User: An aspartate lies among the valines on the strands of this target, a bacterial polymer-forming cytoskeletal protein. How does this antibody Fv meet it?

Target: MEGTIQTSQDLSIEKTGTVKADIKAASVTVSGALVGNVDSKGVVSITKTGRMVGDVKASRIIIQSGAQYKGSVITNASSAGKKSQQISRKPASVSKTKR

Starting design: VH: QVQLQQSGPGLVKPSGTLSLTCAVSGASIDSGYRWSWVRQSPGRGLEWIGGINIEFPTYYSPSLKSRVTMSVDQPKNQFSLHLTSVTAADTAVYYCARMNYIRSYWGQGTLVTVSS VL: DIQLTQSPSSLSVSVGDRVTITCRASQAAFLALAWYQQKPGKAPKLLLYAVDSLQSGVPSRFSGSGSGTDFTLTISSLQPEDFATYYCQHTDGIRFFGGGTKVEIK

Advisor: That is target D55, with each chain numbered sequentially rather than by an antibody scheme. It forms a salt bridge with VH R34 and a hydrogen bond with VH Y101, while VH F56 lies across it and target V56, S72, V73 and I74. Nearby, VH I102 and VL L31 cover target V35, and VL F30 rests on target V53 and Q68 to K70. Target K20 and K57 pair with VL D52 and VH E55, respectively.

All structures and effects on binding here are computed, not measured. Each variant is compared with the reference, the best design so far.

User: What does VL T91V do?

Advisor: Predicted affinity is about the same, so the starting design stays the reference. In CDR-L3, the threonine has no lasting target contact, and valine only grazes target V53. VL H90 gains a hydrogen bond to target K70, but VL D92 stops resting on that lysine and VL L31 leaves target V53.

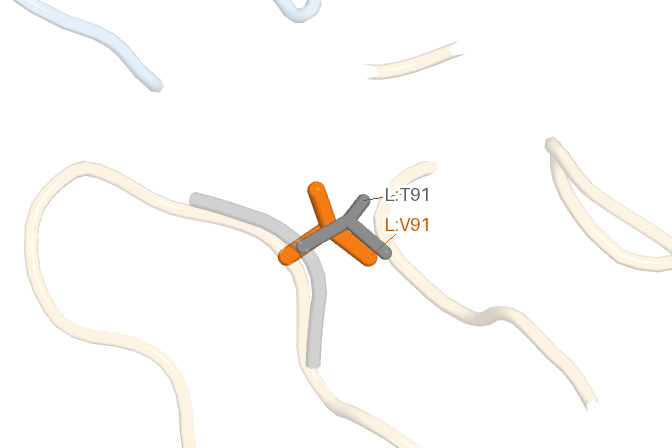
VL T91V, with the old binder laid onto the new pose: old side chains are gray, new ones orange and target residues blue, though none is near enough to draw here. The close-ups each come from a single predicted structure, whose polar contacts are dashed; the description keeps to bonds found in a majority of the models.

User: And VL L31R with VL Y49A?

Advisor: This variant is a poorer predicted binder and is dropped. The CDR-L1 leucine covers target V35 and V53, whereas arginine keeps only V35 and brings a positive charge near target K20. Alanine at the framework position gives up the tyrosine's contact with K20. Repulsion is a plausible cause, but the swaps are not separated.

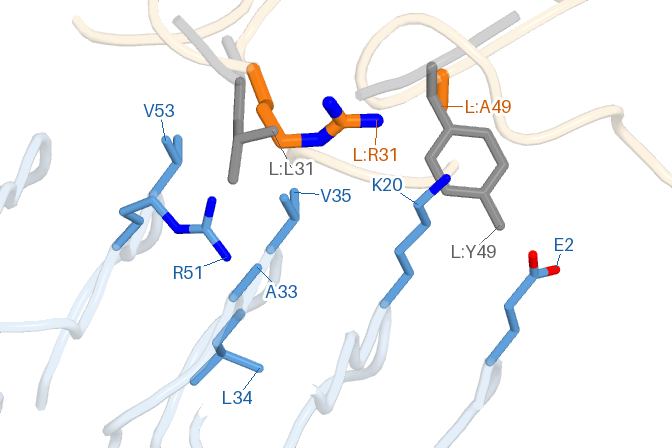
VL L31R and Y49A, with target K20, V35 and V53.

User: What about VH I52L, VH N53S and VL Y49D?

Advisor: They are computed to be roughly neutral and are not kept. Neither CDR-H2 position engages the target before or after. The aspartate stays against target K20 and adds a salt bridge, but the pose shifts, taking VH I102 off target A21 and VL F30 off target V53. Gain and loss may cancel.

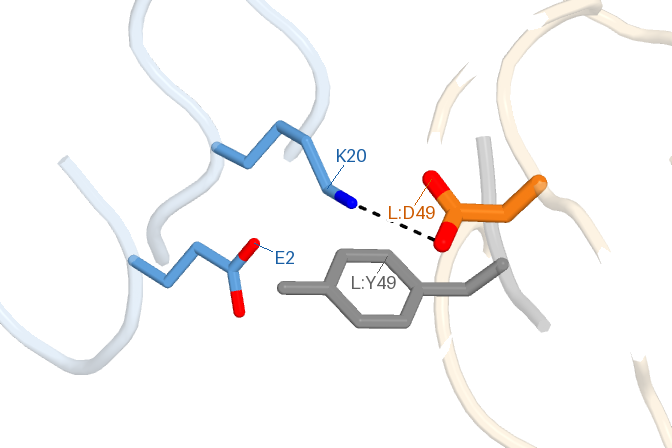
VL Y49D, with target E2 and K20.

User: How do VH N100D and VL S53T fare?

Advisor: Predicted affinity is higher, and this variant becomes the reference. Like serine, the CDR-L2 threonine touches target K20 and hydrogen-bonds to it. In CDR-H3, an asparagine that skims target D22 becomes a like charge beside it, which hardly explains a gain. The shifted pose may matter more: VH Y101 reaches target N37 and VL H90 bonds to target K70, although VH G32 loses its backbone bond to N37.

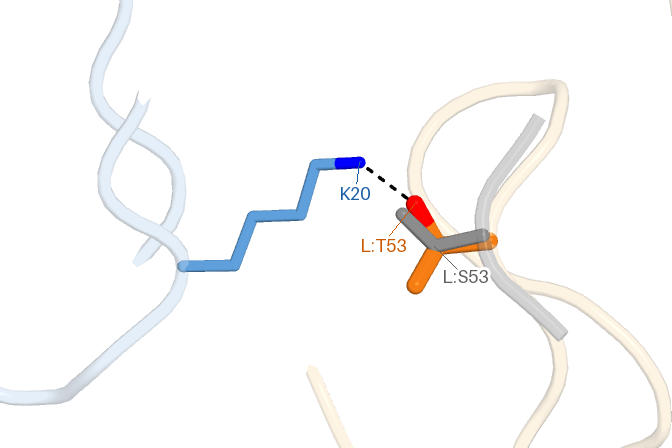
VL S53T beside target K20.

User: What happens with VH Y101L?

Advisor: The swap is computed to be unfavorable, so tyrosine stays. Its CDR-H3 ring spans target N37, V53, G54 and D55 and hydrogen-bonds to D55. Leucine settles on V35, G36 and V53 instead, and VH I102 loses target V35. A flat ring probably fits this stretch better than a branched chain.

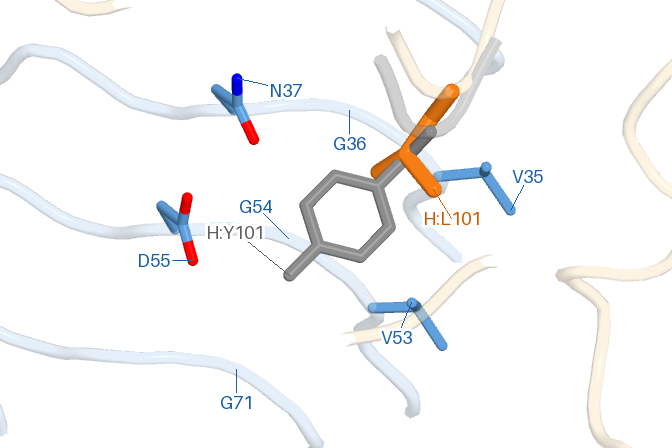
VH Y101L, with target V35 to N37 and V53 to D55.

User: And VL F30I together with VL D52F?

Advisor: Predicted affinity is lower, and neither is kept. Isoleucine in CDR-L1 holds target Q68 and K70 but lacks the ring's reach to V53 and Y69. In CDR-L2, phenylalanine forfeits the salt bridge to target K20 and finds no steady partner. Either loss could be responsible.

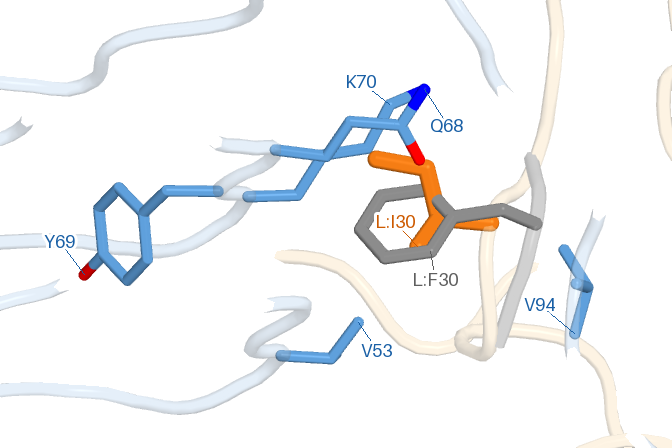
VL F30I, the old binder overlaid on the new pose, with target V53, Q68, Y69 and K70.

User: What does VH F56M change?

Advisor: Predicted binding is essentially unchanged, as is the reference. Methionine in CDR-H2 still covers target D55, V56, S72 and I74, missing only V73. A long nonpolar chain seems able to stand in for the ring.

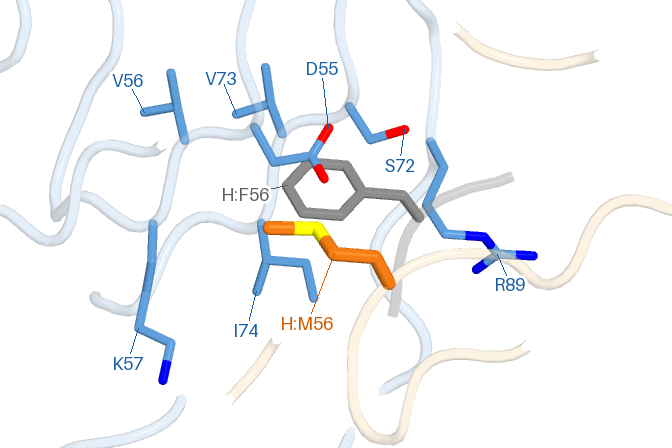
VH F56M, with target D55 to K57 and S72 to I74.

User: How about L31A, Y49S and D92S, all in VL?

Advisor: This is a comparable predicted binder and is not carried forward. Alanine only brushes target V35 and V53, and VL S49 lets go of target K20. VL S92 still touches target K70 but loses the bond to the G71 backbone. Like charges no longer sit close to target D55 and D22, which may offset these losses and that of a salt bridge from VH R103 to D22.

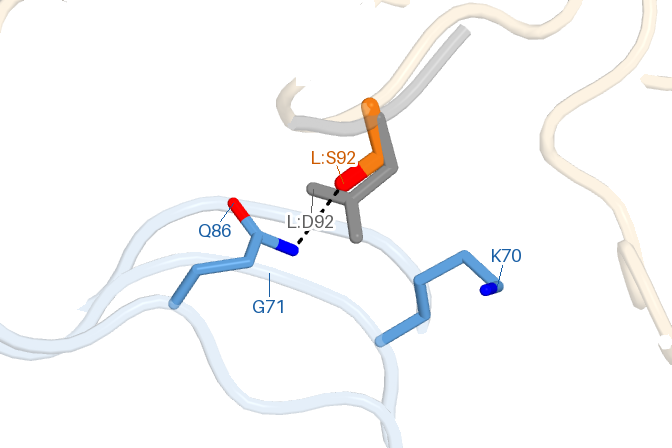
VL D92S, the old binder overlaid on the new pose, with target K70 and G71.

User: What of VH R34E with VL D92I?

Advisor: Predicted affinity is far lower, and the pair is discarded. The CDR-H1 arginine bridges to target D55 and hydrogen-bonds to S72, while glutamate does neither. Isoleucine lies against target K70 and G71 without the aspartate's backbone bond. Since the variant with VL S92 tolerates losing that bond, the charge reversal is the likelier cause, though it is not isolated.

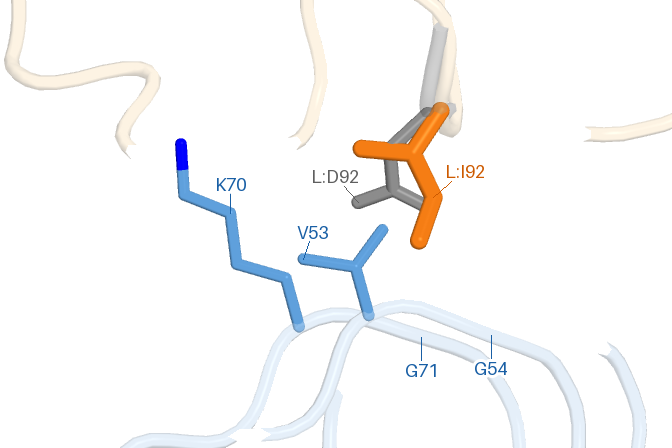
VL D92I, the old binder overlaid on the new pose, with target V53, G54, K70 and G71.

User: What does VL T91V do on the current reference?

Advisor: Here it gives a better predicted binder, the new reference. Valine again just grazes target V53, where threonine makes no steady contact. The pose shifts, VL L31 leaves V53, and VL D92 moves away from the like charge of target D55. Both losses also occur in the earlier, neutral attempt, so the contacts do not explain the difference. The effect appears to depend on the surrounding sequence.

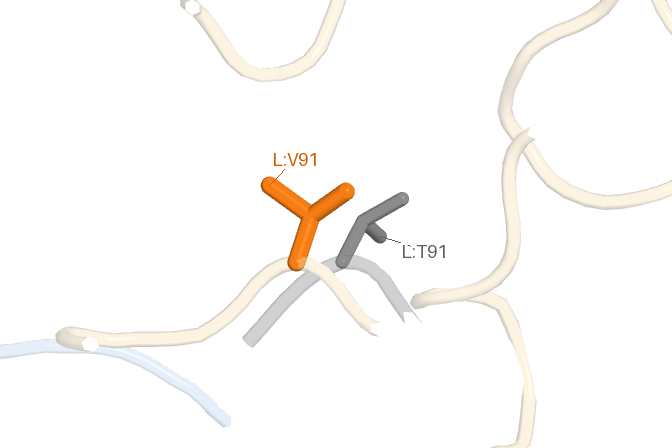
VL T91V, with no target residue near enough to draw.

User: And G32T, F56A and Y101W in VH?

Advisor: Together they are computed to be strongly unfavorable and are dropped. Threonine in CDR-H1 makes a backbone bond to target N37, which glycine only skims. However, alanine retains just target I74 from the phenylalanine's broad patch, and tryptophan keeps target V53 and G54 but loses D55. The VH R34 salt bridge goes too, so disengagement from D55 may account for much of the drop.

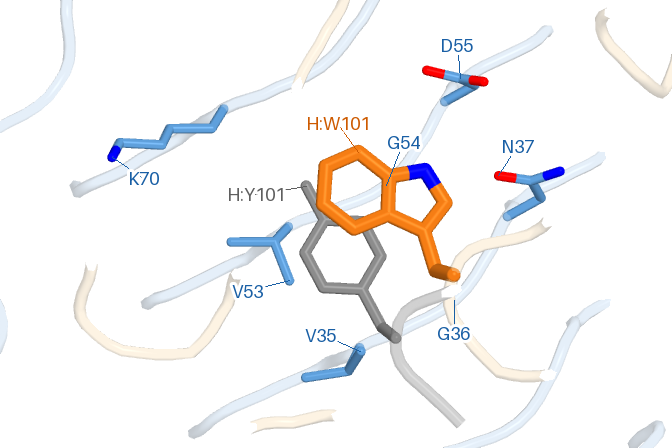
VH Y101W, with target N37, V53, G54 and D55.

User: What about VL L31D alone?

Advisor: It makes a much poorer predicted binder, so leucine stays. In this reference, leucine lies on target V35 and R51. Aspartate gains a salt bridge to R51 but abandons V35, and the shifted pose separates VH R34 from target D55, VL A32 from V53 and VL D92 from its bond to G71. Charge seems ill suited to this nonpolar patch, even with a partner nearby.

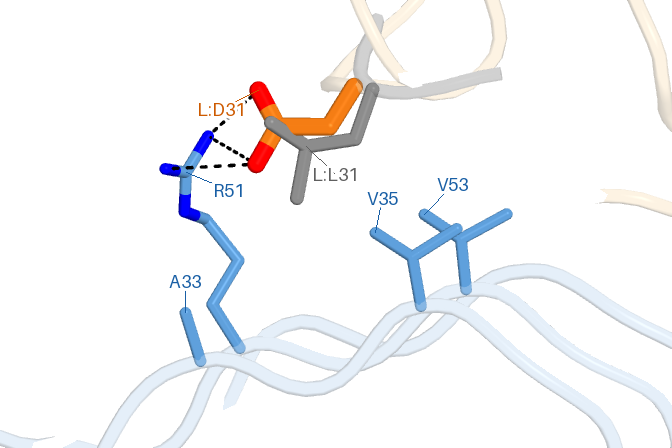
VL L31D, with target A33, V35, R51 and V53.

User: How do VH D30N, VH Y33K and VL A29F come out?

Advisor: Predicted affinity falls steeply, and the reference stands. In CDR-H1, position 30 stays off the target, while lysine turns the tyrosine's hydrogen bond with target D22 into a salt bridge. In CDR-L1, phenylalanine loses the alanine's faint touch on target K70, and its neighbors VL A28 and F30 lose their hold there too. Disturbing that loop may outweigh the gains, which include a bridge from VL D92 to K70.

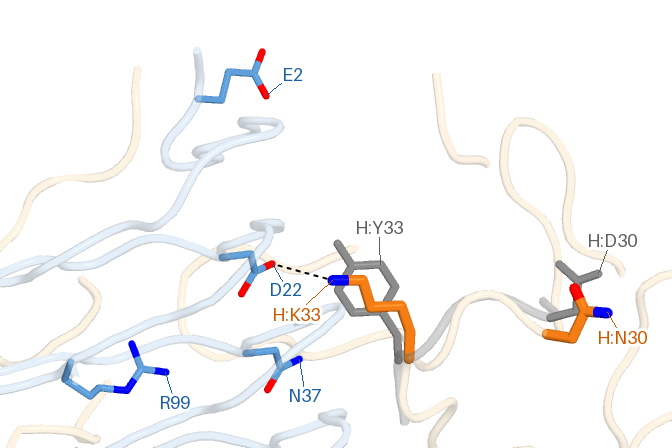
VH Y33K and D30N, with target E2, D22 and N37.

User: And VH Y59S with VL L31H?

Advisor: The pair is computed to be highly unfavorable and is set aside. Serine in CDR-H2 loses the tyrosine's hydrogen bond to target S72, and histidine gives up the leucine's contacts with target V35 and R51. As the pose moves, CDR-L3 also loses its bonds to target K70 and G71. Either swap could drive this.

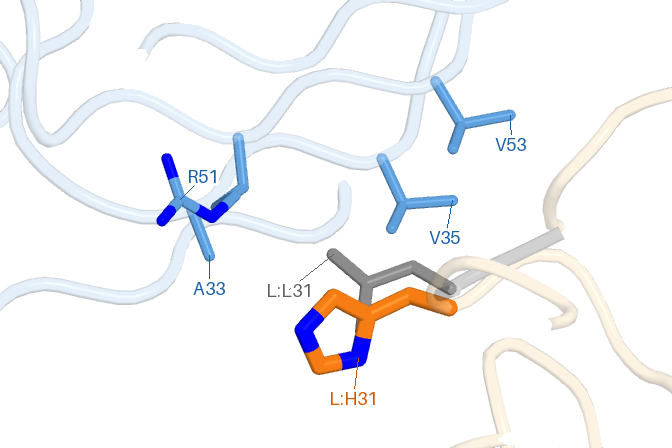
VL L31H, with target A33, V35, R51 and V53.

User: What comes of VH Y101F, VH Y105S and VL G93R?

Advisor: This variant is a better predicted binder and takes over as the reference. Phenylalanine lacks the tyrosine's hydrogen bond to target D55 but covers V53 to D55 and adds N37. Serine drops a marginal contact with target E2. In CDR-L3, arginine lies along target G71 and S72, where glycine hardly reaches S72. In the shifted pose, VH N53 bonds to target D55, and VH G32 and D100 bond to target N37. No single swap can take the credit.

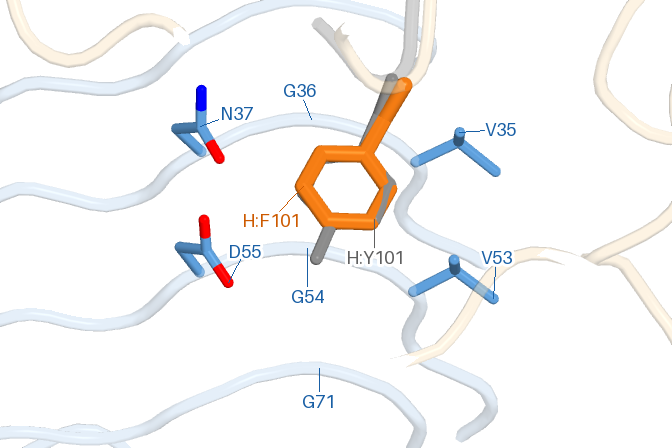
VH Y101F, with target N37, V53, G54 and D55.

User: What does VH F56S do?

Advisor: Predicted affinity is lower, so phenylalanine remains. The ring spans target D55 to K57 and S72 to I74, while serine reaches only I74. The newly gained hydrogen bonds to target N37 and D55 also disappear. Alongside the methionine and alanine variants, this suggests a need for nonpolar bulk.

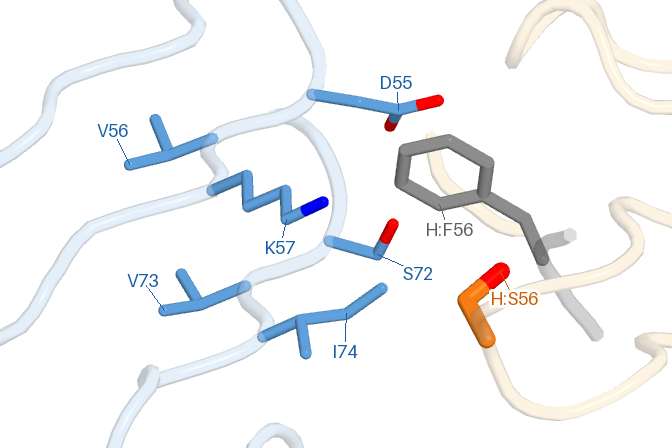
VH F56S, with target D55 to K57 and S72 to I74.

User: And VH R103Y?

Advisor: It leaves predicted affinity about level and is not adopted. The CDR-H3 arginine forms a salt bridge with target D22, whereas tyrosine only skims G3, T4 and D22. VL A50 also comes off target K20 and V35. That bridge apparently contributes little on balance.

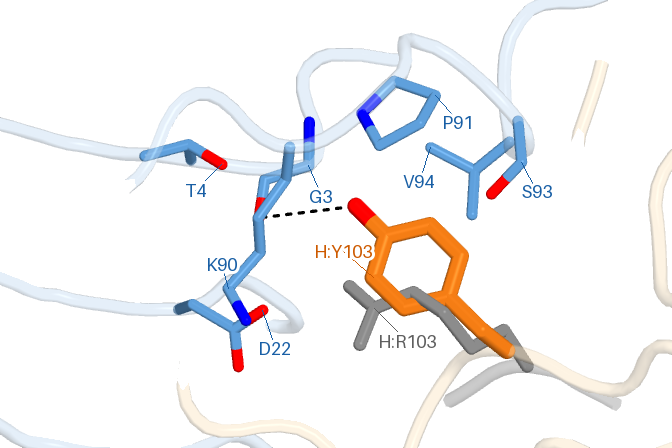
VH R103Y, the old binder overlaid on the new pose, with target G3, T4 and D22.

User: Which design is best overall?

Advisor: The current reference, carrying VH N100D, Y101F and Y105S with VL S53T, T91V and G93R. It is a far better predicted binder than the start, and its interface is modelled with confidence.

Final design: VH: QVQLQQSGPGLVKPSGTLSLTCAVSGASIDSGYRWSWVRQSPGRGLEWIGGINIEFPTYYSPSLKSRVTMSVDQPKNQFSLHLTSVTAADTAVYYCARMDFIRSSWGQGTLVTVSS VL: DIQLTQSPSSLSVSVGDRVTITCRASQAAFLALAWYQQKPGKAPKLLLYAVDTLQSGVPSRFSGSGSGTDFTLTISSLQPEDFATYYCQHVDRIRFFGGGTKVEIK

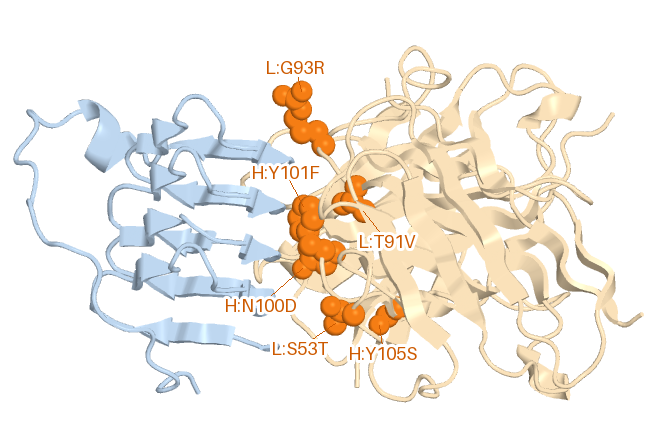
The final complex, with the target pale blue, the binder pale orange and side chains that differ from the start as orange spheres.

User: So what does this target want from a binder?

Advisor: The predictions favor nonpolar cover across its strands, with polar partners for target D55. That means a large hydrophobic side chain, phenylalanine or methionine, at VH 56, and a phenylalanine or tyrosine ring at VH 101 over target V53 to D55. They favor leucine at VL 31 against target V35, although alanine is tolerated in one combination. Arginine at VH 34, paired with target D55, and phenylalanine at VL 30, along target Q68 to K70, also look worth keeping, though that evidence comes from combined swaps.

Around this core, the favored design has valine at VL 91, with VL H90, D92 and R93 following target K70 to S72, and VL D52 and T53 holding target K20. VL 49 and VH 103 appear more permissive.

The predictions argue against small residues at VH 56, leucine at VH 101 and charge at VL 31. Less certainly, they disfavor tryptophan at VH 101, an acid at VH 34, histidine at VL 31 and bulk at VL 29. A new salt bridge is not expected to help when it costs the surrounding contacts.